Mutating an antibody Fv against a Nitrospirota RNA-binding protein

The target, an RNA-binding protein from Nitrospirota: MCDLKAYVRKNGSEREELLLESVNQVRSEGDEVILRNLFGEEVRVRGLVREVSLVKSRLVVEQV

The starting Fv, with heavy and light chains each numbered sequentially: VH: EVKLLESGGGLVQPGGSQKLSCAASGFTFSDSSMSWVRQAPGKGLEWIGEINPDGSTTNYTPSLKDKFIISRDNAKNTLYLQMSKVRSEDTALYYCAREISGVIRYWGQGTTLTVSS VL: DIVMTQAAFSNPVTLGTSASISCRSSKSLLDSDGNNYLYWYLQKPGQSPQLLIYQGEIYLSGVPDRFSSSGSGTDFTLRISRVEAEDVGVYYCAQDYELPRTFGGGTKLEIK

Predicted structure:
């Protein structure tokens, strides 16, 4: 059951912001990360995936 | 899937009162801040106010503060907008919205209030 | 209150050409964390508004690569290359830097 909460962490900040719920796909295209959830919503962010935890049901993208 | 359905619009007379409702589903309602936004015919968007997850804190656009009361019933997954002393300029489409990280993200279809004698 | 200013409409554009939509805020939206608290919404004819661009940098579902947001502080631009019929609607900028949340007046994109 992939039901991850995807957070973004920004330059100069240790704060994470929730960006998309129920994420089940993550892909990289160039310098961007593309997140897709169970309902077909997508988010495109310039950055890198820094954490994926299935135990915590979360992932974190660090913006460049 | 997030769904928001507003109701309670219709025709009201100037000086009257009306209560709008928003039925929410597809997310944990009690964990989300919620907003009301309105749009007068042919006009832009105006933020009315918001309410935090447990209902303890509300914020309003200052010019609307004494006319509108936002409340919520987390047991019924329902957001409310109580309006009093309505005037013709309150004629608008009223949207319910869910905030994600403090940003208005998901919108309902809106319910229309028409203020006319 | 932070005033968000937009022209009421862009010049009508020919399909396949580029459009630019400007937004100016009365106060800088750039926070000490390096992010601009500026948001773009689209309201297509007969529809509810939808969030397109988060903090001027993050693109939401259904926003094609031909859309790009730029600017910082008080001046922001949404550029649309190769305009298509589905791009028609009213584009609002909005700020979430401080309360009350405020929207620009909206800029209508029209096709010749």
């Amino acid at each position: 059951m992939c039901d991850l909460k995807a957070y973004v962490r920004k330059n100069g900040s240790e704060r994470e912001e929730l960006l998309l719920e129920s994420v089940n796909q993550v892909r990289s295209e160039g310098d961007e990360v593309i997140l897709r959830n169970l309902f077909g919503e997508e988010v495109r962010v310039r950055g890198l995936v820094r954490e994926v935890s299935l135990v915590k049901s979360r992932l974190v993208v660090e913006q460049v | 899937e997030v769904k928001l359905l507003e109701s309670g619009g219709g025709l009201v007379q100037p000086g009257g009162s009306q209560k709008l409702s928003c039925a929410a589903s597809g997310f944990t309602f009690s964990d989300s801040s919620m907003s009301w936004v309105r749009q007068a015919p042919g006009k832009g968007l105006e933020w009315i106010g918001e309410i935090n997850p447990d209902g303890s804190t509300t914020n309003y656009t200052p010019s609307l503060k004494d006319k509108f009361i936002i409340s919520r019933d987390n047991a019924k997954n329902t957001l409310y907008l109580q309006m009093s002393k309505v005037r013709s300029e309150d004629t608008a489409l009223y949207y319910c919205a869910r905030e994600i990280s403090g940003v208005i993200r998901y919108w309902g279809q809106g319910t229309t209030l028409t203020v006319s004698s | 209150d932070i005033v968000m200013t937009q022209a009421a409409f862009s010049n009508p554009v020919t399909l396949g050409t580029s459009a630019s939509i400007s937004c100016r805020s009365s106060k800088s939206l750039l926070d000490s964390d390096g992010n601009n608290y500026l948001y773009w919404y689209l309201q297509k004819p007969g529809q509810s508004p939808q969030l397109l661009i988060y903090q001027g940098e993050i693109y939401l579902s259904g926003v094609p690569d031909r859309f790009s947001s730029s600017g910082s502080g008080t001046d922001f631009t949404l550029r649309i290359s190769r305009v298509e019929a589905e791009d028609v609607g009213v584009y609002y900028c909005a700020q979430d830097y401080e309360l009350p949340r405020t929207f620009g007046g909206g800029t209508k994109l029209e096709i010749k």

Every structure and outcome here is a model's prediction; none comes from an experiment.

1. Does the mutant with I to V at heavy position 104, E to D at light position 57 and L to M at light position 60 bind the target less well than the parent, here the starting design? Prediction: No, it binds better, and becomes the parent. In CDR-L2, light E57 only grazes target R44 and Q63, whereas the shorter D57 forms a salt bridge with K10 and a hydrogen bond to Q63. Light M60 settles against target V43, which L60 hardly reaches. Heavy 104 has no lasting contact either way. The light mutations are plausible causes, but their shares are unknown.

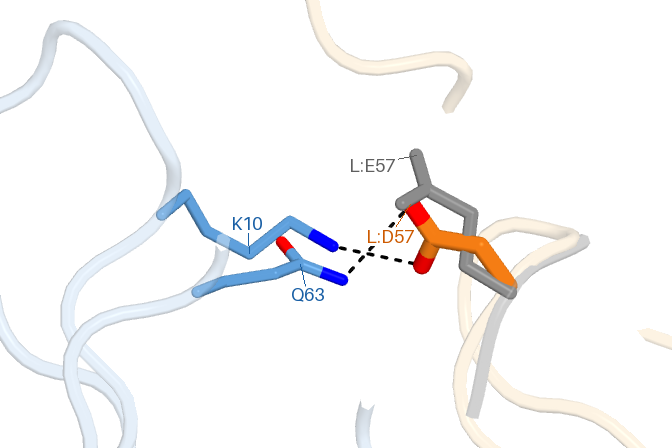
E to D at light 57 beside target K10 and Q63, with the old side chain gray, the new one orange and target residues blue. These views use one predicted model apiece and draw its polar contacts as dashes; some don't hold up in repeat predictions, and the text doesn't count them.

2. How should the mutant with S to A at heavy 101, D to T at light 57 and Y to D at light 59 rank against the parent? Prediction: Far below it. The complex cannot be modelled reliably. In the parent, heavy S101 hydrogen-bonds to the target L18 backbone, light D57 pairs with K10, and light Y59 lies against R44 while their backbones bond. The mutations remove a hydroxyl, a charge and a ring, and any of those losses could matter.

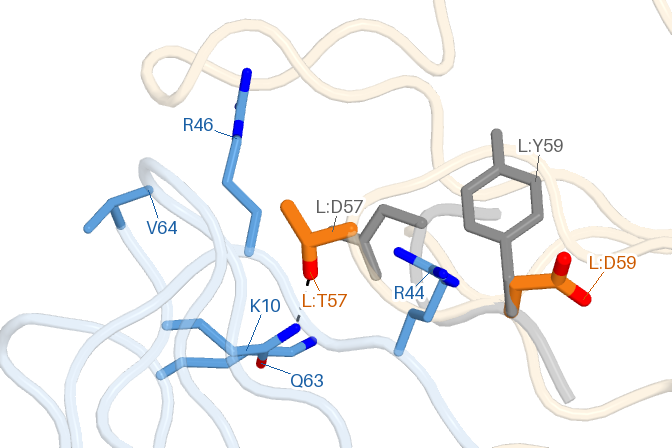
D to T at light 57 and Y to D at light 59, near target K10, R44 and Q63.

3. For binding, is D to T at light 57 alone an upgrade or a downgrade? Prediction: A downgrade. T57 keeps the hydrogen bond to target Q63 but, being neutral, loses the salt bridge with K10. Light Q55 also lets go of K10. New links from heavy R105 to target E41, light N35 to K10 and light Y37 to E17 do not compensate, suggesting that the charge matters. The drop is smaller than in mutant 2, so the other mutations there probably contribute.

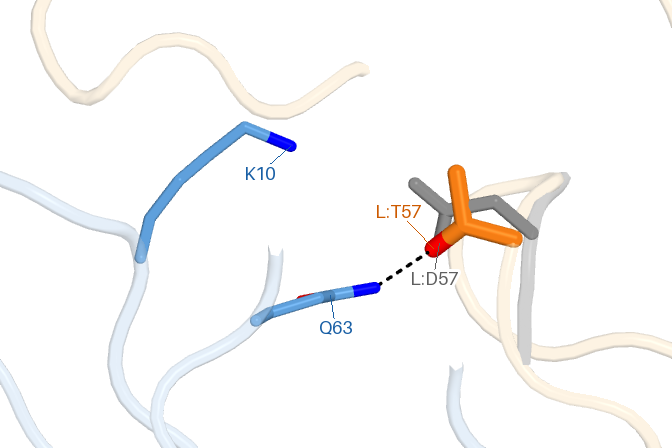
D to T at light 57, beside target K10 and Q63.

4. Does the light-chain mutant with Y to R at 37, Y to F at 54 and I to F at 58 bind less well than the parent? Prediction: Yes, far less well, with no dependable binding arrangement. The parent's Y37 hydrogen-bonds to target R15, and its framework Y54 bonds to E17 and rests on L19. F54 lacks the hydroxyl for that bond. Light I58 fits against target V8, L19 and V45, where a ring may be too bulky.

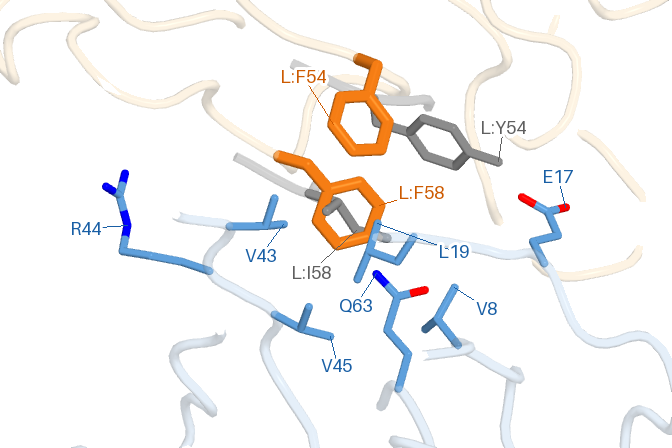
I to F at light 58 and Y to F at light 54, among target V8, E17, L19 and V45.

5. Where does the mutant with N to K at heavy 52, plus G to I at light 56, M to Y at light 60 and S to N at light 61, rank against the parent? Prediction: Above it, so all these mutations carry forward. Light Y60 retains the packing on target V43, adds packing on L19 and hydrogen-bonds to the L19 backbone. Light N61 keeps the backbone pairing with target E42 but sheds serine's other contacts with E41 and E42. Heavy R105 trades the L19 backbone for a salt bridge with E41, and the light Q55 backbone bonds to K10. Heavy 52 and light 56 stay without persistent contacts. This comparison cannot assign the credit.

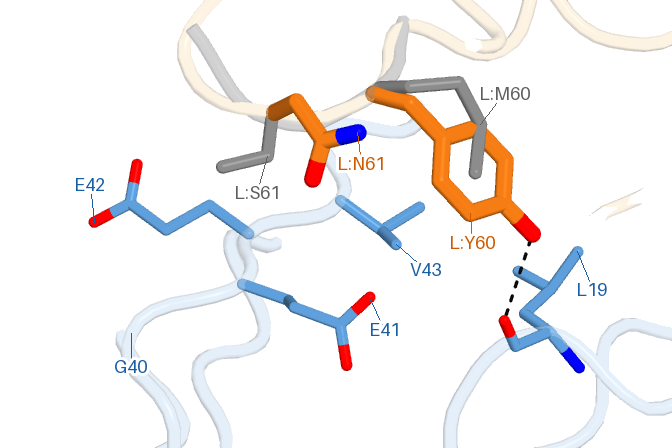
S to N at light 61 and M to Y at light 60, near target L19, E41, E42 and V43.

6. Is I to L at heavy 100 an upgrade or a downgrade? Prediction: Neither; a sideways move, and the parent stays. Both side chains pack against target L18 from CDR-H3. They are equally large and similarly hydrophobic, and this contact seems indifferent to where they branch.

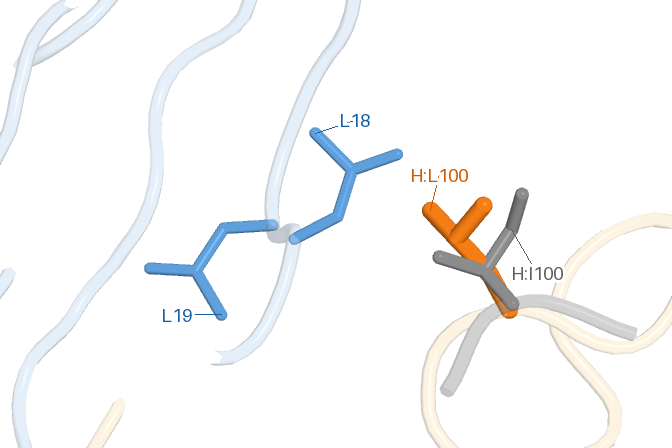
I to L at heavy 100, beside target L18 and L19.

7. Does the mutant with Y back to M at light 60 bind less well than the parent? Prediction: No, it binds better, and takes over as parent. M60 gives up tyrosine's contacts with target L19 and packs only on V43. However, heavy R105 regains its bond to the L19 backbone, and light G62 gains a backbone pairing with target E42. The slimmer, flexible methionine may let its neighbours sit better. Mutant 5 therefore seems to owe its gain to its other mutations.

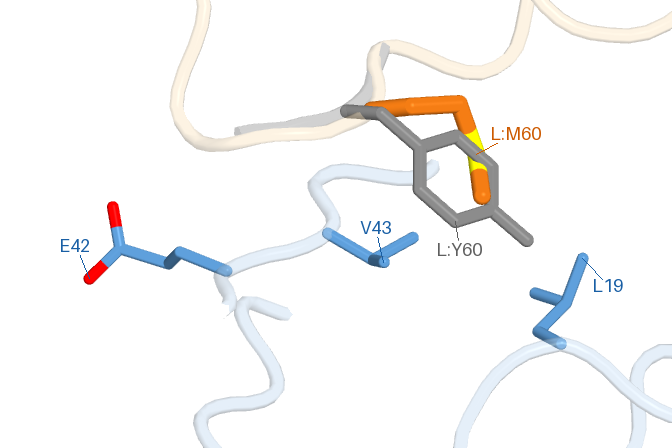
Y to M at light 60, near target L19, E42 and V43.

8. How should S to V at heavy 101 rank against the parent? Prediction: Far below it. This mutation alone leaves the model unable to place the Fv with confidence. S101 hydrogen-bonds to the backbone of target L18, in a strand. Valine has no hydroxyl and adds branched bulk, so it may both break the bond and crowd the strand. Loss of this hydroxyl could also explain much of the drop in mutant 2.

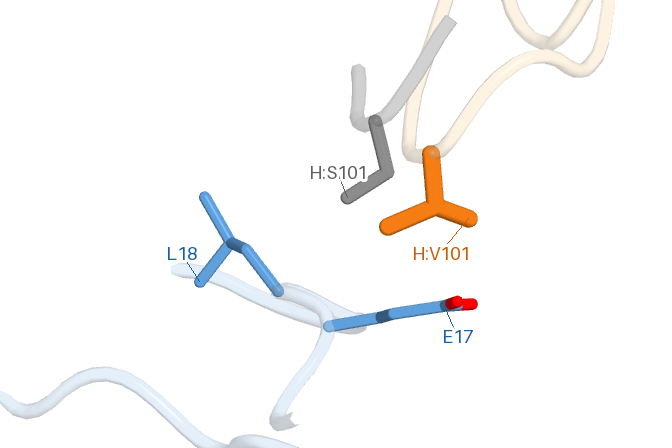
S to V at heavy 101, beside target E17 and L18.

9. Is M to R at light 60 an upgrade or a downgrade? Prediction: A large downgrade, and no reliable complex emerges. M60 lies against hydrophobic target V43. Arginine probably brings a charge into a nonpolar spot, which the nearby acidic E41 and E42 do not rescue. Uncharged L, M and Y all allow a modelled complex here.

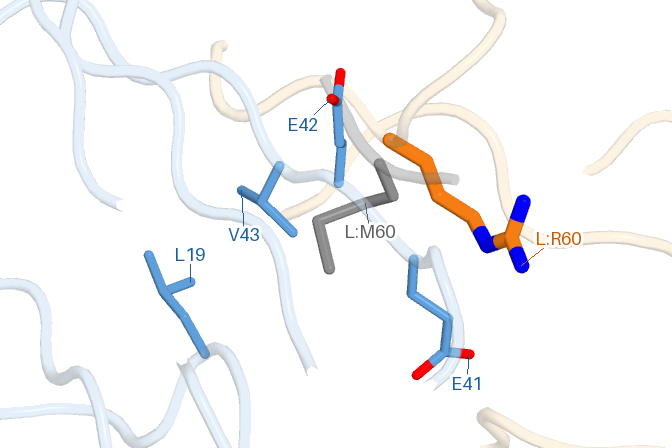
M to R at light 60, near target L19, E41, E42 and V43.

10. Does the mutant with N back to S at light 61 bind less well than the parent? Prediction: Yes, less well. Both residues pair backbones with target E42, and serine adds packing on E41 and E42 and a further bond to the E42 backbone. Yet the following framework residues lose their backbone bonds, light G62 to target E42 and light V63 to R44. Asparagine may favor a local shape that aligns this stretch with the target strand, which appears to outweigh serine's own contacts.

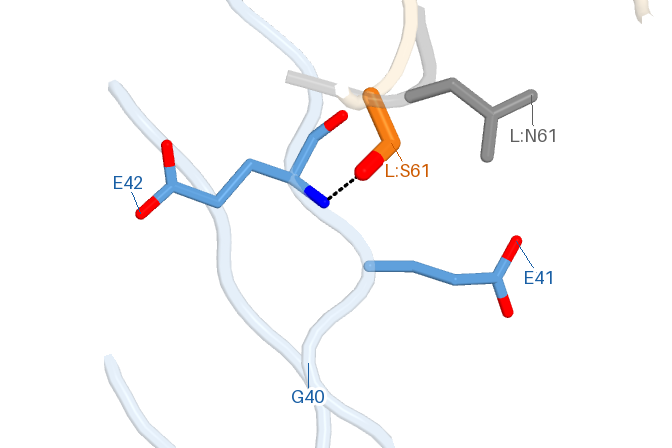
N to S at light 61, beside target G40, E41 and E42.

11. Where does the light-chain mutant with D to N at 33, Y to H at 37, I to M at 58 and N to D at 61 rank against the parent? Prediction: Far below it, with its placement uncertain. In the parent's CDR-L1, D33 just brushes target N11 and G12, and Y37 brushes E17. The other sites look more sensitive: M58 changes the shape presented to target V8, L19 and V45, and D61 puts a negative charge by E41 and E42. Neither explanation is tested separately.

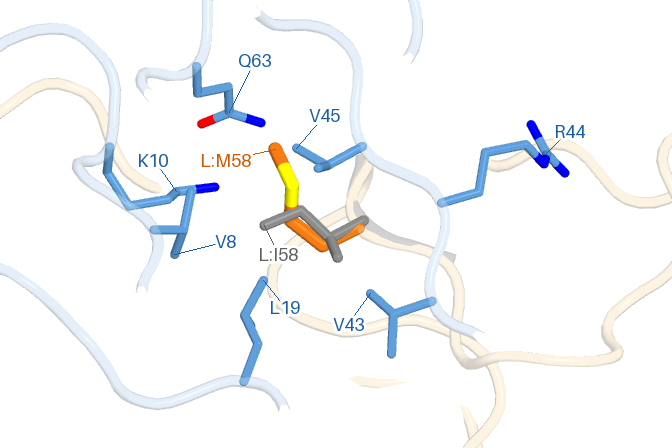
I to M at light 58, laid onto the parent's pose among target V8, L19, V43 and V45.

12. Is the mutant with R to Y at heavy 98, Y to N at heavy 106, Y to F at light 37 and Y to L at light 54 an upgrade or a downgrade? Prediction: A large downgrade. The model finds no trustworthy fit. Heavy R98 supplies a salt bridge to target E21 that tyrosine cannot make. Heavy Y106 bonds to and packs on E41, while light Y54 bonds to E17 and packs on L19; their shorter replacements probably cannot do both jobs. Light Y37 has little contact to lose.

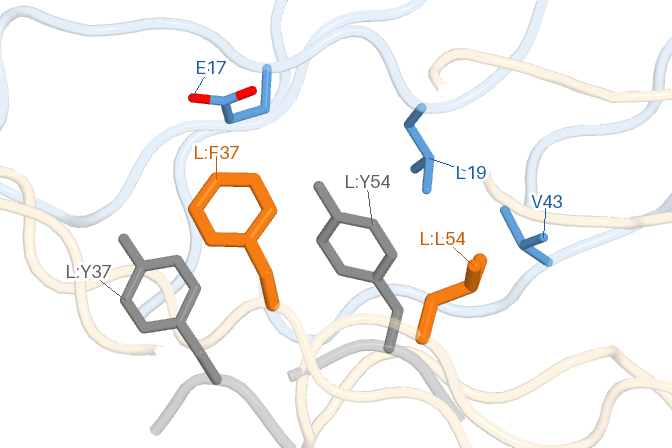
Y to L at light 54 and Y to F at light 37, near target E17, L19 and V43.

13. Does the mutant with S to K at heavy 101, R to W at heavy 105, D to N at light 57 and Y to A at light 59 bind less well than the parent? Prediction: Yes, far less well, and its position on the target is unresolved. Heavy S101 and R105 bond to the target backbone at L18 and L19, where lysine and tryptophan may not fit. Light N57 lacks the charge that pairs with K10, and A59 lacks the ring that covers R44.

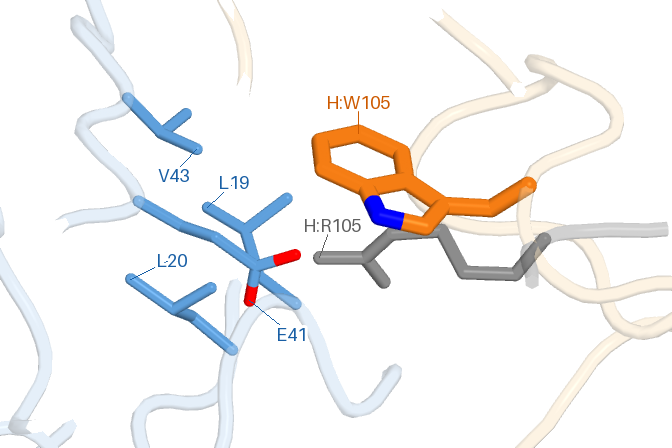
R to W at heavy 105, near target L19, L20, E41 and V43.

14. How should Y to R at light 37 alone rank against the parent? Prediction: Level with it, so the parent is kept. Y37 scarcely meets target E17, whereas R37 forms a salt bridge with it, and light I58 gains packing on Q63. The contacts do not explain the lack of improvement. Although the parent has since changed, this tolerance points toward light 54 or 58 as the trouble in mutant 4.

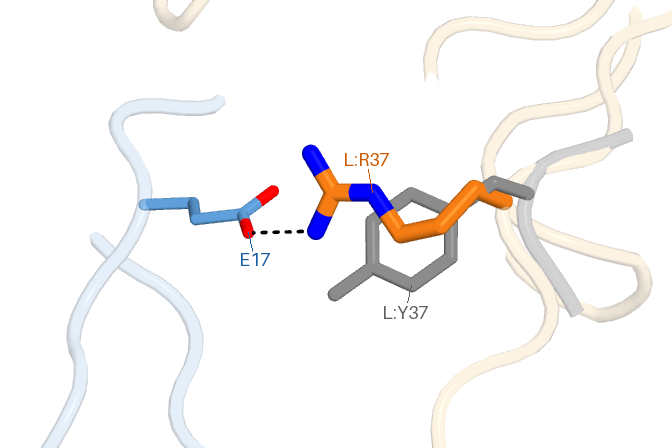
Y to R at light 37, beside target E17.

15. Is the mutant with I to Q at heavy 100, Y to K at heavy 106 and D to G at light 57 an upgrade or a downgrade? Prediction: A large downgrade, without a well-defined complex. Heavy Q100 offers a polar group to hydrophobic target L18. Heavy K106 could attract E41 but lacks the ring that packs there. Light G57 has no side chain for K10 or Q63. Each is a possible cause.

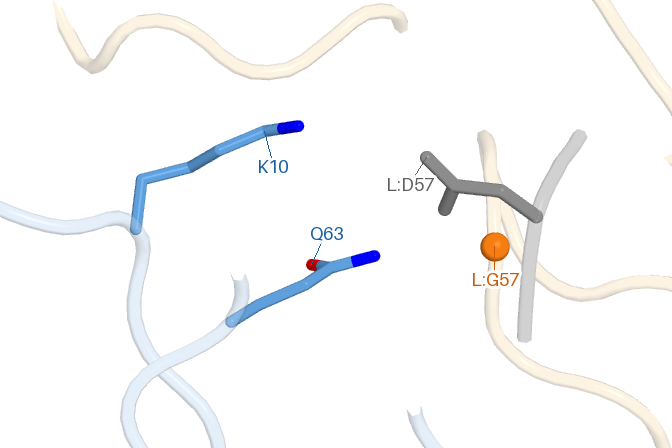
D to G at light 57, beside target K10 and Q63.

16. Does the mutant with Y to H at heavy 106, D to Y at light 33 and N to Q at light 61 bind less well than the parent? Prediction: Yes, far less well; the model settles on no convincing arrangement. Histidine may fall short of the bond heavy Y106 makes to target E41. Light Y33 adds bulk where aspartate only skims the N11 and G12 loop, and Q61 may disturb the backbone pairing with E42. Their effects cannot be separated.

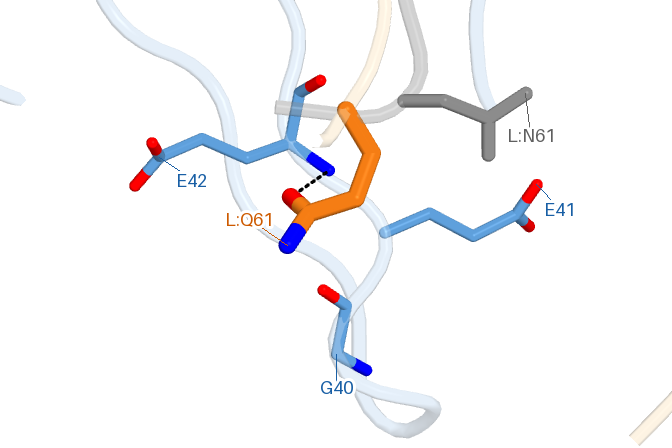
N to Q at light 61, beside target G40, E41 and E42.

17. Where does the mutant with Y to R at heavy 106, plus I to A at light 58, Y to E at light 59 and M to V at light 60, rank against the parent? Prediction: Far below it, with no credible docked structure. Light A58 and V60 shrink the side chains that cover target V8, L19, V45 and V43. Heavy R106 and light E59 offer opposite charges to target E41 and R44, but remove the rings resting on them. Lost packing may outweigh any attraction.

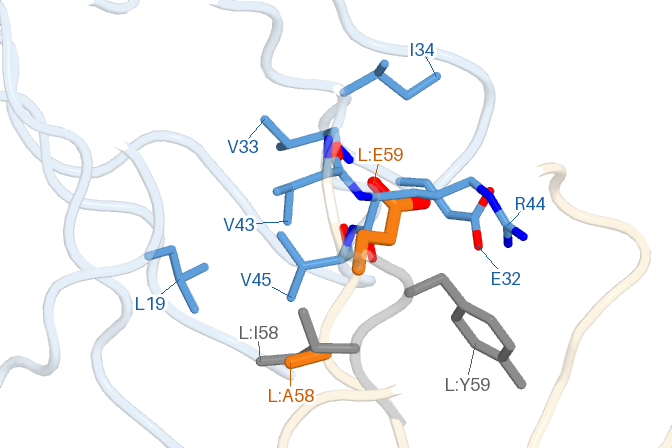
I to A at light 58 and Y to E at light 59, laid onto the parent's pose near target L19, V43, R44 and V45.

The best design overall is mutant 7, predicted to bind far better than the start, with a confidently modelled interface. It carries N to K at heavy 52 and I to V at heavy 104. Its light chain has G to I at 56, E to D at 57, L to M at 60 and S to N at 61.

Its sequence: VH: EVKLLESGGGLVQPGGSQKLSCAASGFTFSDSSMSWVRQAPGKGLEWIGEIKPDGSTTNYTPSLKDKFIISRDNAKNTLYLQMSKVRSEDTALYYCAREISGVVRYWGQGTTLTVSS VL: DIVMTQAAFSNPVTLGTSASISCRSSKSLLDSDGNNYLYWYLQKPGQSPQLLIYQIDIYMNGVPDRFSSSGSGTDFTLRISRVEAEDVGVYYCAQDYELPRTFGGGTKLEIK

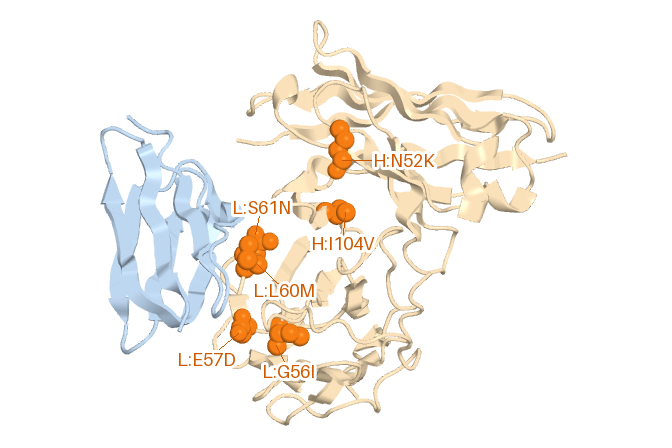
The whole final complex, with the target pale blue, the binder pale orange and side chains that differ from the start as orange spheres.

What does this target want from a binder? The predictions favor CDR-L2 and the adjoining framework lying along target E42 to R44, held by backbone bonds from light 59 and 61 to 63. Single mutations support a negative D at light 57 for target K10, a flexible, nonpolar M at light 60 for V43, and N over S at light 61. In CDR-H3, they support a small hydroxyl-bearing S at heavy 101 for the L18 backbone, and either I or L at heavy 100 for its side chain.

The predictions also favor keeping light I58 against target V8, L19 and V45, tyrosines at light 54, light 59 and heavy 106 against E17, R44 and E41, and arginines at heavy 98 and 105 for E21 and the L19 backbone. That evidence is weaker, since these residues change only alongside others. They argue against arginine at light 60, valine at heavy 101, neutralizing light 57 and replacing several contact residues at once. An added contact brings no assured gain in predicted binding, especially when neighbouring backbone bonds are lost.